# A nanobody against homeobox domain-containing protein 10 from Vairimorpha necatrix

Target, possibly a single domain of the protein: MGMKYSKNEDEKYVEALFGLLRMRRDKKVYPKKLYFTRMQLFVLKKIFRLSVYPSKDLKNDIASILNLSTCSIDDWFVNERKLSLRPSTTNKLYAVVTPRKLLQIYNDALYIYLQ

Starting nanobody, numbered sequentially rather than by an antibody scheme: QVQLVESGGGLVQAGDSLRVSCAGSGFTGRIVLEGWFRQAPGKEREFVASINALGITNYADSVRGRFTISRDNAESMMYLQMNSLKPEDTAVYYCAAVSFPRGYVSEDDLKLYWGQGTQVTVSS

This is the structural model for those sequences.
């Protein structure tokens, strides 16, 4: 029987192409980044609207795709939660942000900021 | 229609270098992520290297420090420079690309494309 690629199989290879989602957290970046680019902020804010407490795996994925340290991402989410003061008003507080969804947000950011 | 075509494979000796290339055409959307996989006989296809639209690279541990992925956007080419080759690097090397052919209007738009593969053989 020959193996055929399905949508679920494609997702596994997309995750691998994204590159070791959970192990790329320690790019050479200062512990606290003073400035985020507009593109990086766009992605972070879109994720925040879906999940105010991102998983460790999601933070590693963000770090890998945007070349940020997980420390900077942690600090940003802590500060954004303080500024928002409305975690109970979002029915998406516990949404899972999959690698596919992250790539979609990233693609949106590319259209906005690199065209 | 989207096409990915690998080239540059061949037979080399352990310690040699080789560069494989991937030519892409027919994309209607932005390529957000691309890279290389390889498959040895009797084994599953495995990740080798990737590069995203910002130029950020990632590598499997087994090739880190020896292989370098790069892209030439003007020529729609992606390359994998393979240095210090070992017999265990022997495999068919496939290029792959992820795009959203219809832009970002649909969450189900994501597509993964594959090339046909190029053989790399490293003799001891």

All structures were modeled, and the effects on binding are predictions drawn from them, not measurements.

## CDR3 and neighboring CDR1

The first variant placed isoleucine in place of Ala96, at the base of the binder's CDR3, and was predicted to diminish binding. Alanine had only grazed the target's Leu17, whereas isoleucine rested against it. Added hydrophobic contact often helps, but a branched side chain may have been too bulky here. The starting design remained the baseline for comparison.

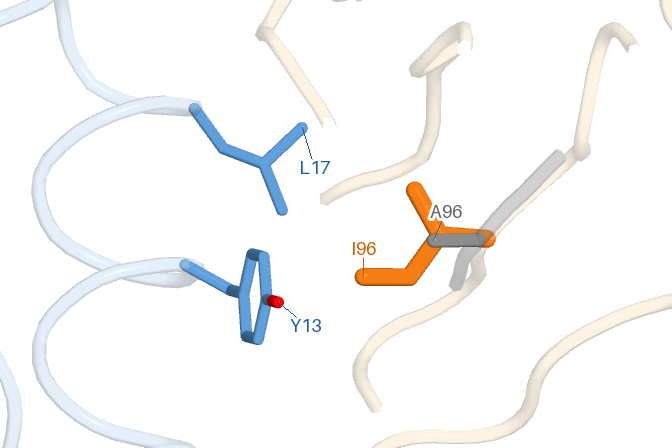
Isoleucine (orange) in place of the binder's Ala96 (gray), with target residues Tyr13 and Leu17 in blue. Dashes in these pictures mark polar contacts in a single prediction; the text goes by what most predictions agree on, which may be fewer bonds.

With tryptophan in place of Leu33 in CDR1 and lysine in place of Leu112 in CDR3, predicted affinity was lower. Leu33 had lain against the target's Leu17 and Phe18, and Leu112 against its Asp10. The variant could not be positioned reliably, so its contacts were unknown and neither swap could be singled out.

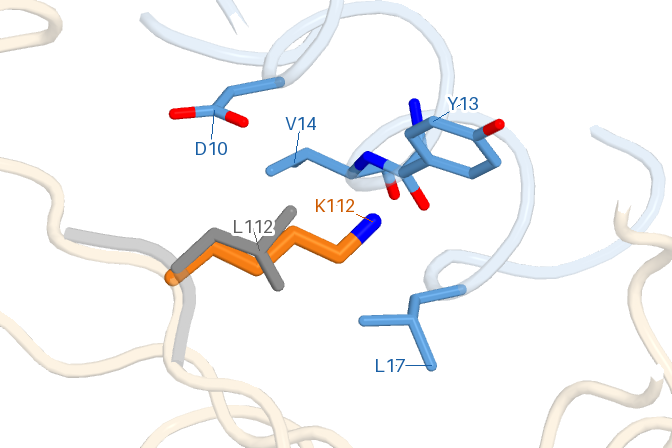
Lysine in place of Leu112, overlaid on the baseline pose, with target Asp10, Tyr13, Val14 and Leu17.

Histidine in place of Phe100, in CDR3, was predicted to be strongly deleterious. The phenyl ring had covered Leu103, Gln104 and Asn107 on a target helix. No dependable pose emerged for the variant, but a smaller, more polar ring was plausibly a poor substitute on that surface.

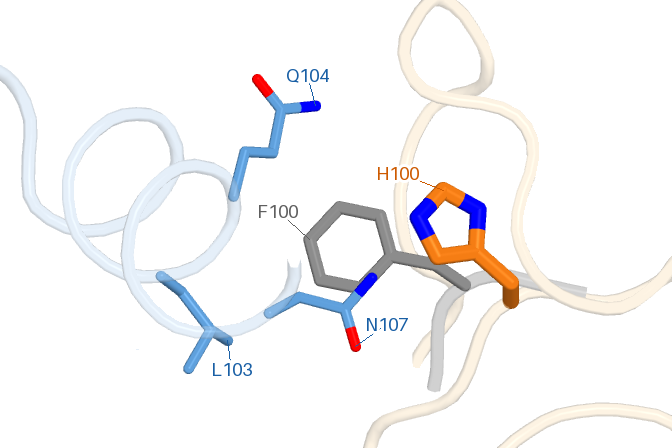
Histidine in place of Phe100, with target Leu103, Gln104 and Asn107.

Arginine in place of Gly103, also in CDR3, was predicted to boost binding. Glycine had just brushed the target's Asn107, while arginine reached its Asp108 and Tyr111. The flanking binder residues, Arg102 and Tyr104, gained backbone hydrogen bonds to the target's Asn107 and Asp108, respectively. The benefit could have come from the new side chain or from a less flexible loop. This variant became the baseline.

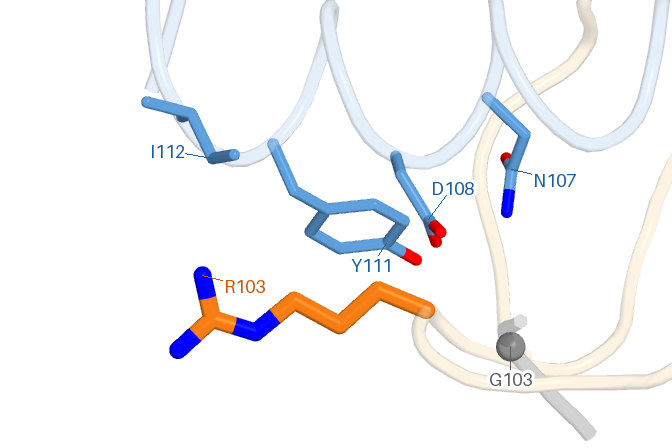
Arginine in place of Gly103, with target Asn107, Asp108, Tyr111 and Ile112.

Predicted affinity fell with tyrosine in place of Glu107, farther along CDR3. Glutamate had contacted the target's Arg100 and formed a salt bridge with its Lys101. Tyrosine instead hydrogen-bonded to the target's Thr98, and the backbone bonds from binder residues 102 and 104 disappeared. A large, neutral ring probably suited this basic patch less well than an acid.

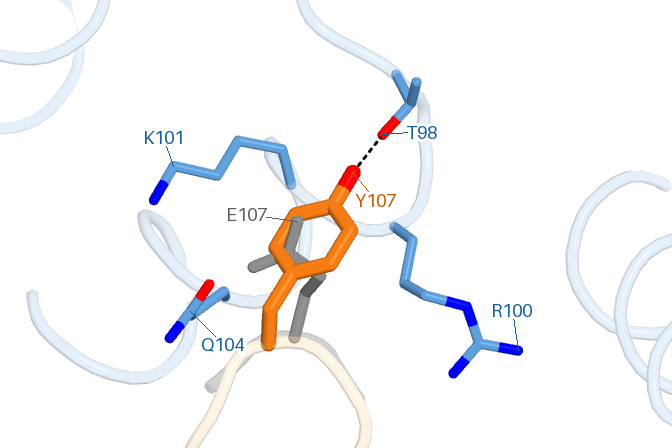
Tyrosine in place of Glu107, with target Thr98, Arg100, Lys101 and Gln104.

## CDR1 and CDR2 around the target's Tyr106

Aspartate in place of Val32, in CDR1, was predicted to diminish binding sharply. Valine had nestled against the target's Leu103, Tyr106 and Asn107, whereas aspartate only skimmed its Tyr106 and Leu110. A carboxylate is costly to strip of water, and this largely nonpolar site presumably offered little in return.

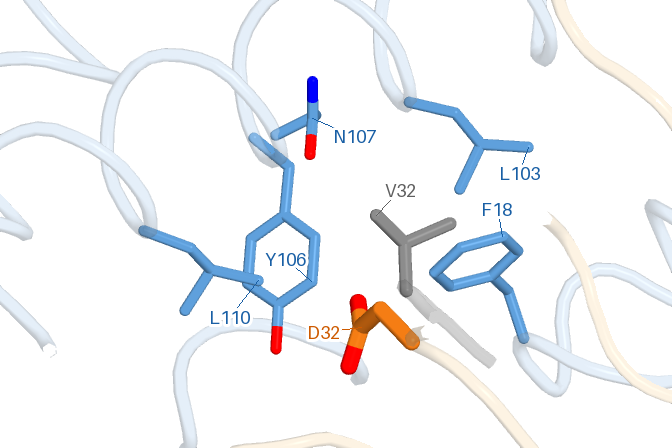
Aspartate in place of Val32, with target Phe18, Leu103, Tyr106, Asn107 and Leu110.

Valine in place of Ile56, in CDR2, was predicted to be neutral. Both side chains touched Asn67 in a target loop, suggesting that isoleucine's extra carbon contributed little. The baseline kept isoleucine.

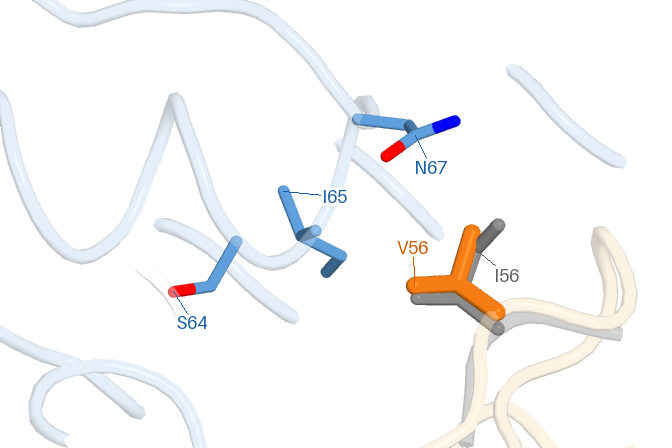
Valine in place of Ile56, with target Ser64, Ile65 and Asn67.

Phenylalanine in place of Leu54, in the same loop, gave much lower predicted affinity. Leucine had contacted the target's Met39 and Tyr106, with a backbone hydrogen bond to the latter. Phenylalanine extended to the target's Leu110 and Leu114 as well, and the backbone bond passed to the binder's Ala53. The wider contact did not explain the loss, though a rigid ring may have fitted less comfortably.

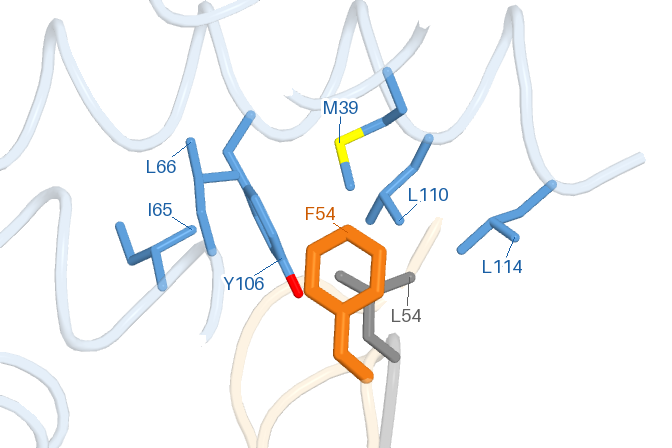
Phenylalanine in place of Leu54, with target Met39, Tyr106, Leu110 and Leu114.

## CDR3 along the target helix

Threonine in place of Arg103, in CDR3, left predicted affinity essentially unchanged. Arginine's contacts with the target's Asp108 and Tyr111 vanished, and threonine made no lasting ones, although the binder's Tyr104 and Glu107 gained contacts with the target's Gln104. The earlier improvement may therefore have owed more to replacing glycine than to arginine itself. Arginine stayed in the baseline.

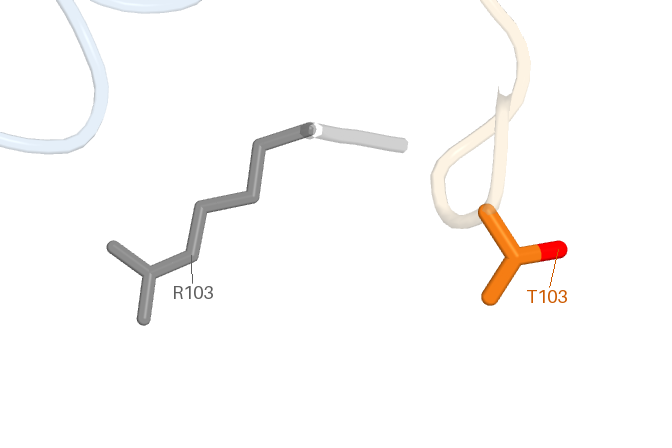
Threonine in place of Arg103, with the baseline binder overlaid on the new pose and no target residue near enough to draw.

Methionine in place of the binder's Phe100 was predicted to be deleterious, though less so than histidine. It still touched the target's Leu103, Gln104 and Asn107 and added a backbone hydrogen bond to its Tyr111, while the binder's Val32 lost contact with target Tyr106. A flexible hydrophobic chain apparently replaced the flat ring only in part.

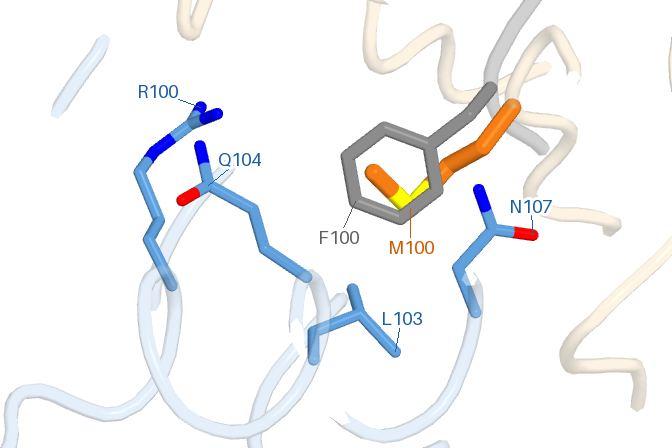
Methionine in place of Phe100, with target Arg100, Leu103, Gln104 and Asn107.

Two CDR3 swaps together, leucine in place of Tyr104 and valine in place of Leu110, were predicted to diminish binding greatly. Position 104 lost its backbone hydrogen bond to the target's Asp108. The binder's Leu110 had leaned on the target's Arg100 and Leu103, but the shorter valine made only a backbone hydrogen bond to Arg100. Either loss could have mattered.

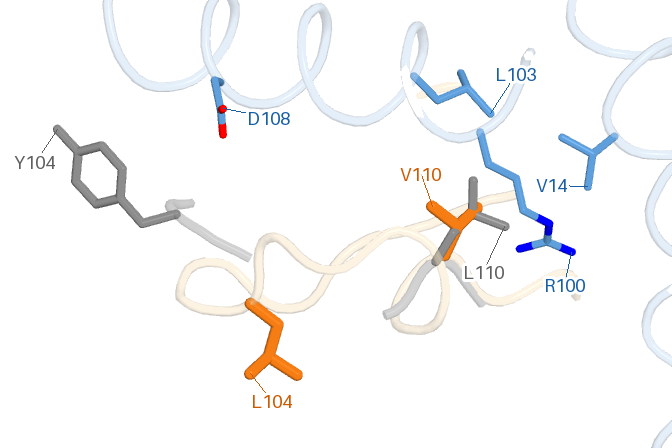
Valine in place of Leu110 and leucine in place of Tyr104, with target Val14, Arg100, Leu103 and Asp108.

## The three loops across the binding surface

Predicted affinity was lower with threonine in place of Val32 in CDR1 and tyrosine in place of Leu54 in CDR2. Threonine retained valine's contact with the target's Asn107 but not those with its Leu103 and Tyr106. Tyrosine, like phenylalanine, spread onto the target's Leu110 and Leu114 and lost the backbone bond at position 54. The result agreed with the single swaps at these sites, although the shares could not be separated.

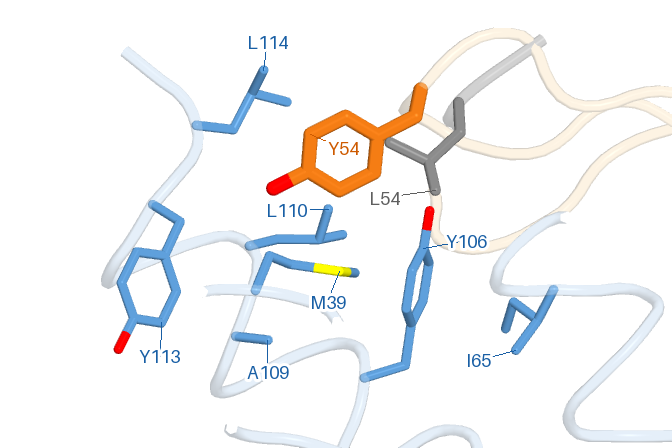
Tyrosine in place of Leu54, with target Met39, Tyr106, Leu110 and Leu114.

Isoleucine in place of Arg30 and threonine in place of Leu33, both in CDR1, were predicted to be beneficial. Isoleucine preserved the contacts with the target's Leu110 and Tyr111, giving up a hydrogen bond to its Leu114 backbone but presenting an uncharged side chain to a hydrophobic patch. Threonine left the target's Leu103, stayed against its Leu17 and Phe18, and added a hydrogen bond to the Leu17 backbone. Either swap might have supplied the gain, and both entered the baseline.

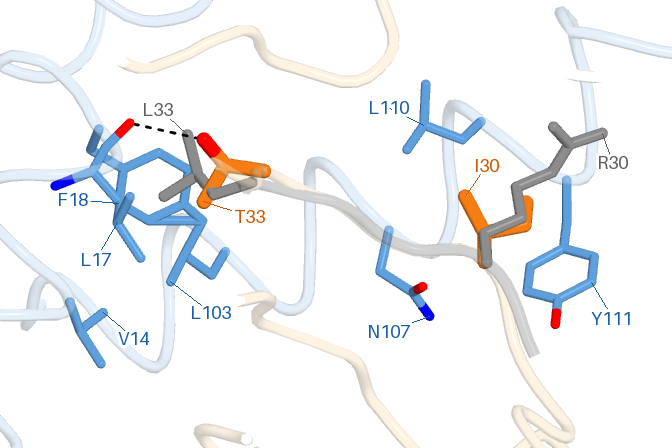
Isoleucine in place of Arg30 and threonine in place of Leu33, with target Leu17, Phe18, Leu110 and Tyr111.

Combining isoleucine in place of Thr33 in CDR1 with leucine in place of Tyr104 in CDR3 was predicted to be neutral, and the baseline stood. Isoleucine kept the contacts with the target's Leu17 and Phe18 without threonine's hydrogen bond. Leucine gave up tyrosine's packing against the target's Gln104 and Asp108 but made a backbone bond to Asp108. Unless the swaps offset each other, neither the threonine hydroxyl nor the tyrosine ring was essential. That cast suspicion on valine at binder position 110 in the earlier pair.

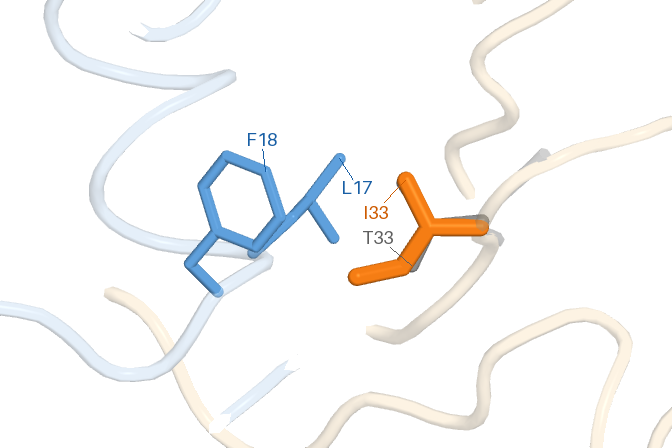
Isoleucine in place of Thr33, with target Leu17 and Phe18.

Serine in place of Thr57 in CDR2, together with isoleucine in place of Phe100 in CDR3, lowered predicted affinity markedly. Position 57 stayed at the fringe, hardly reaching the target's Lys28. Isoleucine kept only a faint contact with the target's Asn107, and the binder's Ile30 came away from target Leu110 and Tyr111. Given the other results at position 100, losing phenylalanine was the likelier cause.

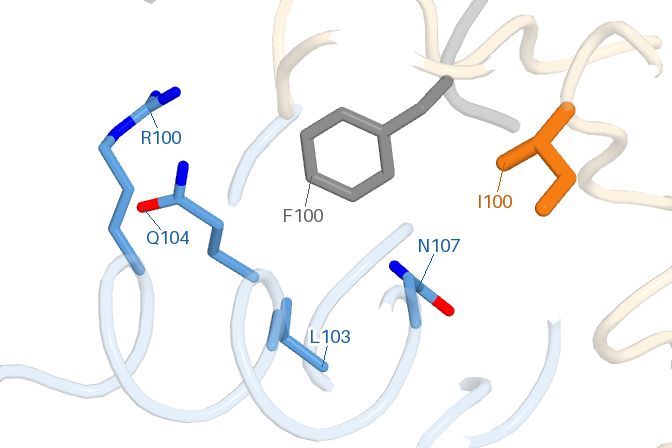
Isoleucine in place of Phe100, with target Arg100, Leu103, Gln104 and Asn107.

A variant with tyrosine in place of Ala53 in CDR2 and threonine in place of Ala96 in CDR3 was predicted to be highly deleterious. Ala53 had sat against the target's Leu110, its backbone bonded to target Tyr106, while Ala96 lay near target Leu17. Crowding at either small residue was plausible, but the variant's pose was too uncertain to tell.

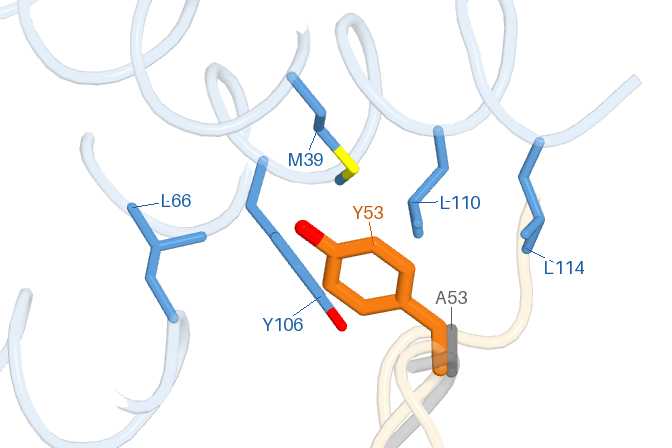
Tyrosine in place of Ala53, overlaid on the baseline pose, with target Met39, Leu66, Tyr106, Leu110 and Leu114.

With aspartate in place of Glu107, in CDR3, predicted affinity was higher. Glutamate in this baseline had touched the target's Arg100, Lys101 and Gln104. Aspartate engaged only Arg100, through packing and a backbone hydrogen bond, while the binder's Arg102 and Arg103 gained backbone bonds to the target's Asn107. Unlike tyrosine, the shorter acid kept a negative charge near the basic patch, and it may have let the loop settle better. The swap joined the baseline.

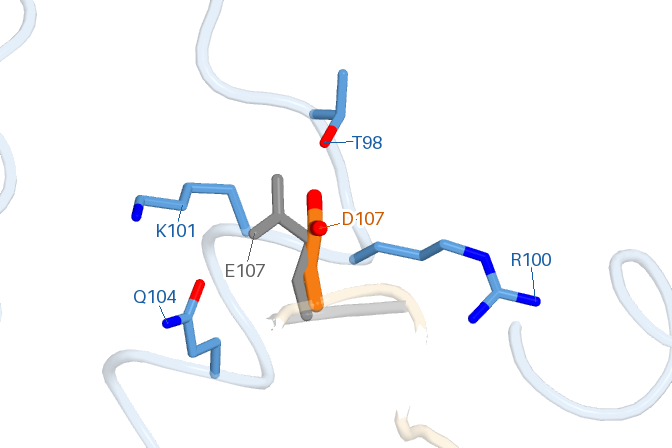
Aspartate in place of Glu107, with target Thr98, Arg100, Lys101 and Gln104.

Arginine in place of Glu34 and serine in place of Gly35, both in CDR1, were predicted to diminish binding severely. The original residues had only glanced the target's Leu17, and neither replacement held a contact. The neighboring Thr33 of the binder also lost its packing and hydrogen bond to Leu17, suggesting that the charge reversal, the added bulk or both had disturbed this segment.

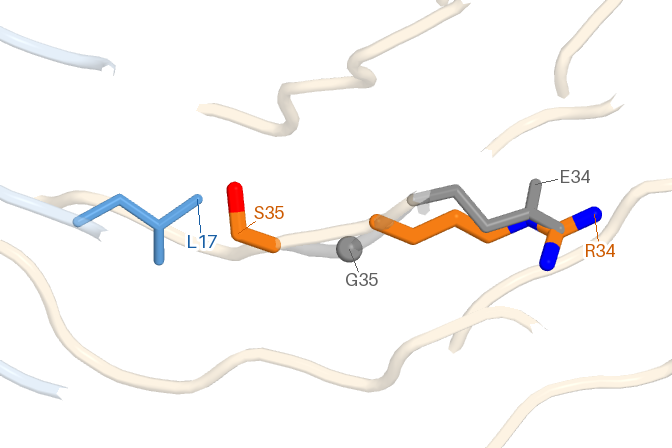
Arginine in place of Glu34 and serine in place of Gly35, with target Leu17.

## The assembled interface

The best design carried Ile30, Thr33, Arg103 and Asp107. Its modeled interface was confident, and its predicted affinity was much higher than that of the starting nanobody.

Final nanobody: QVQLVESGGGLVQAGDSLRVSCAGSGFTGIIVTEGWFRQAPGKEREFVASINALGITNYADSVRGRFTISRDNAESMMYLQMNSLKPEDTAVYYCAAVSFPRRYVSDDDLKLYWGQGTQVTVSS

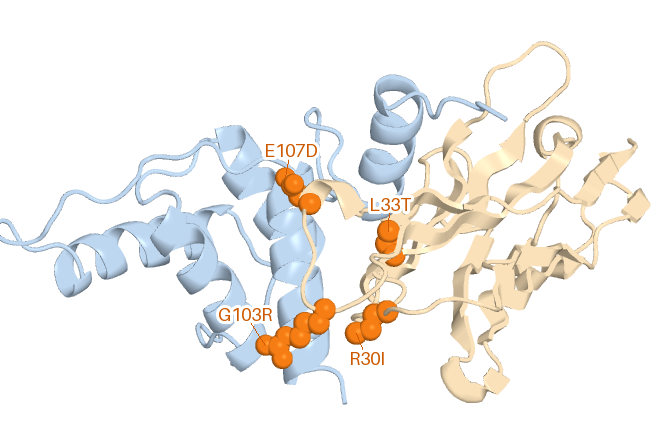
The whole final complex, with the target pale blue, the binder pale orange and the side chains that differ from the start as orange spheres.

The predictions favored closely fitting nonpolar side chains against the target helix running from Arg100 to Ile112. On the binder, phenylalanine at 100 outperformed every replacement, valine at 32 was preferred to an acid, and leucine at 54 to an aromatic ring. Paired swaps gave more tentative support for isoleucine at 30, leucine at 110, and threonine or isoleucine at 33, facing the target's Leu17 and Phe18. The binder's framework residues Phe37, Arg45, Phe47 and Trp114 together covered the target's Tyr13, Ala16 and Leu17, but were never varied.

Elsewhere in the binder, the models favored a short acid at 107, beside the target's Arg100, and arginine or threonine over glycine at 103. Position 56 accepted valine, and 104 appeared to tolerate leucine. They disfavored extra bulk at Ala96 and, with less certainty, at Ala53 and Leu33, as well as changing Glu34 and Gly35 together. Larger side chains that merely touched more of this target were no guarantee of higher predicted affinity.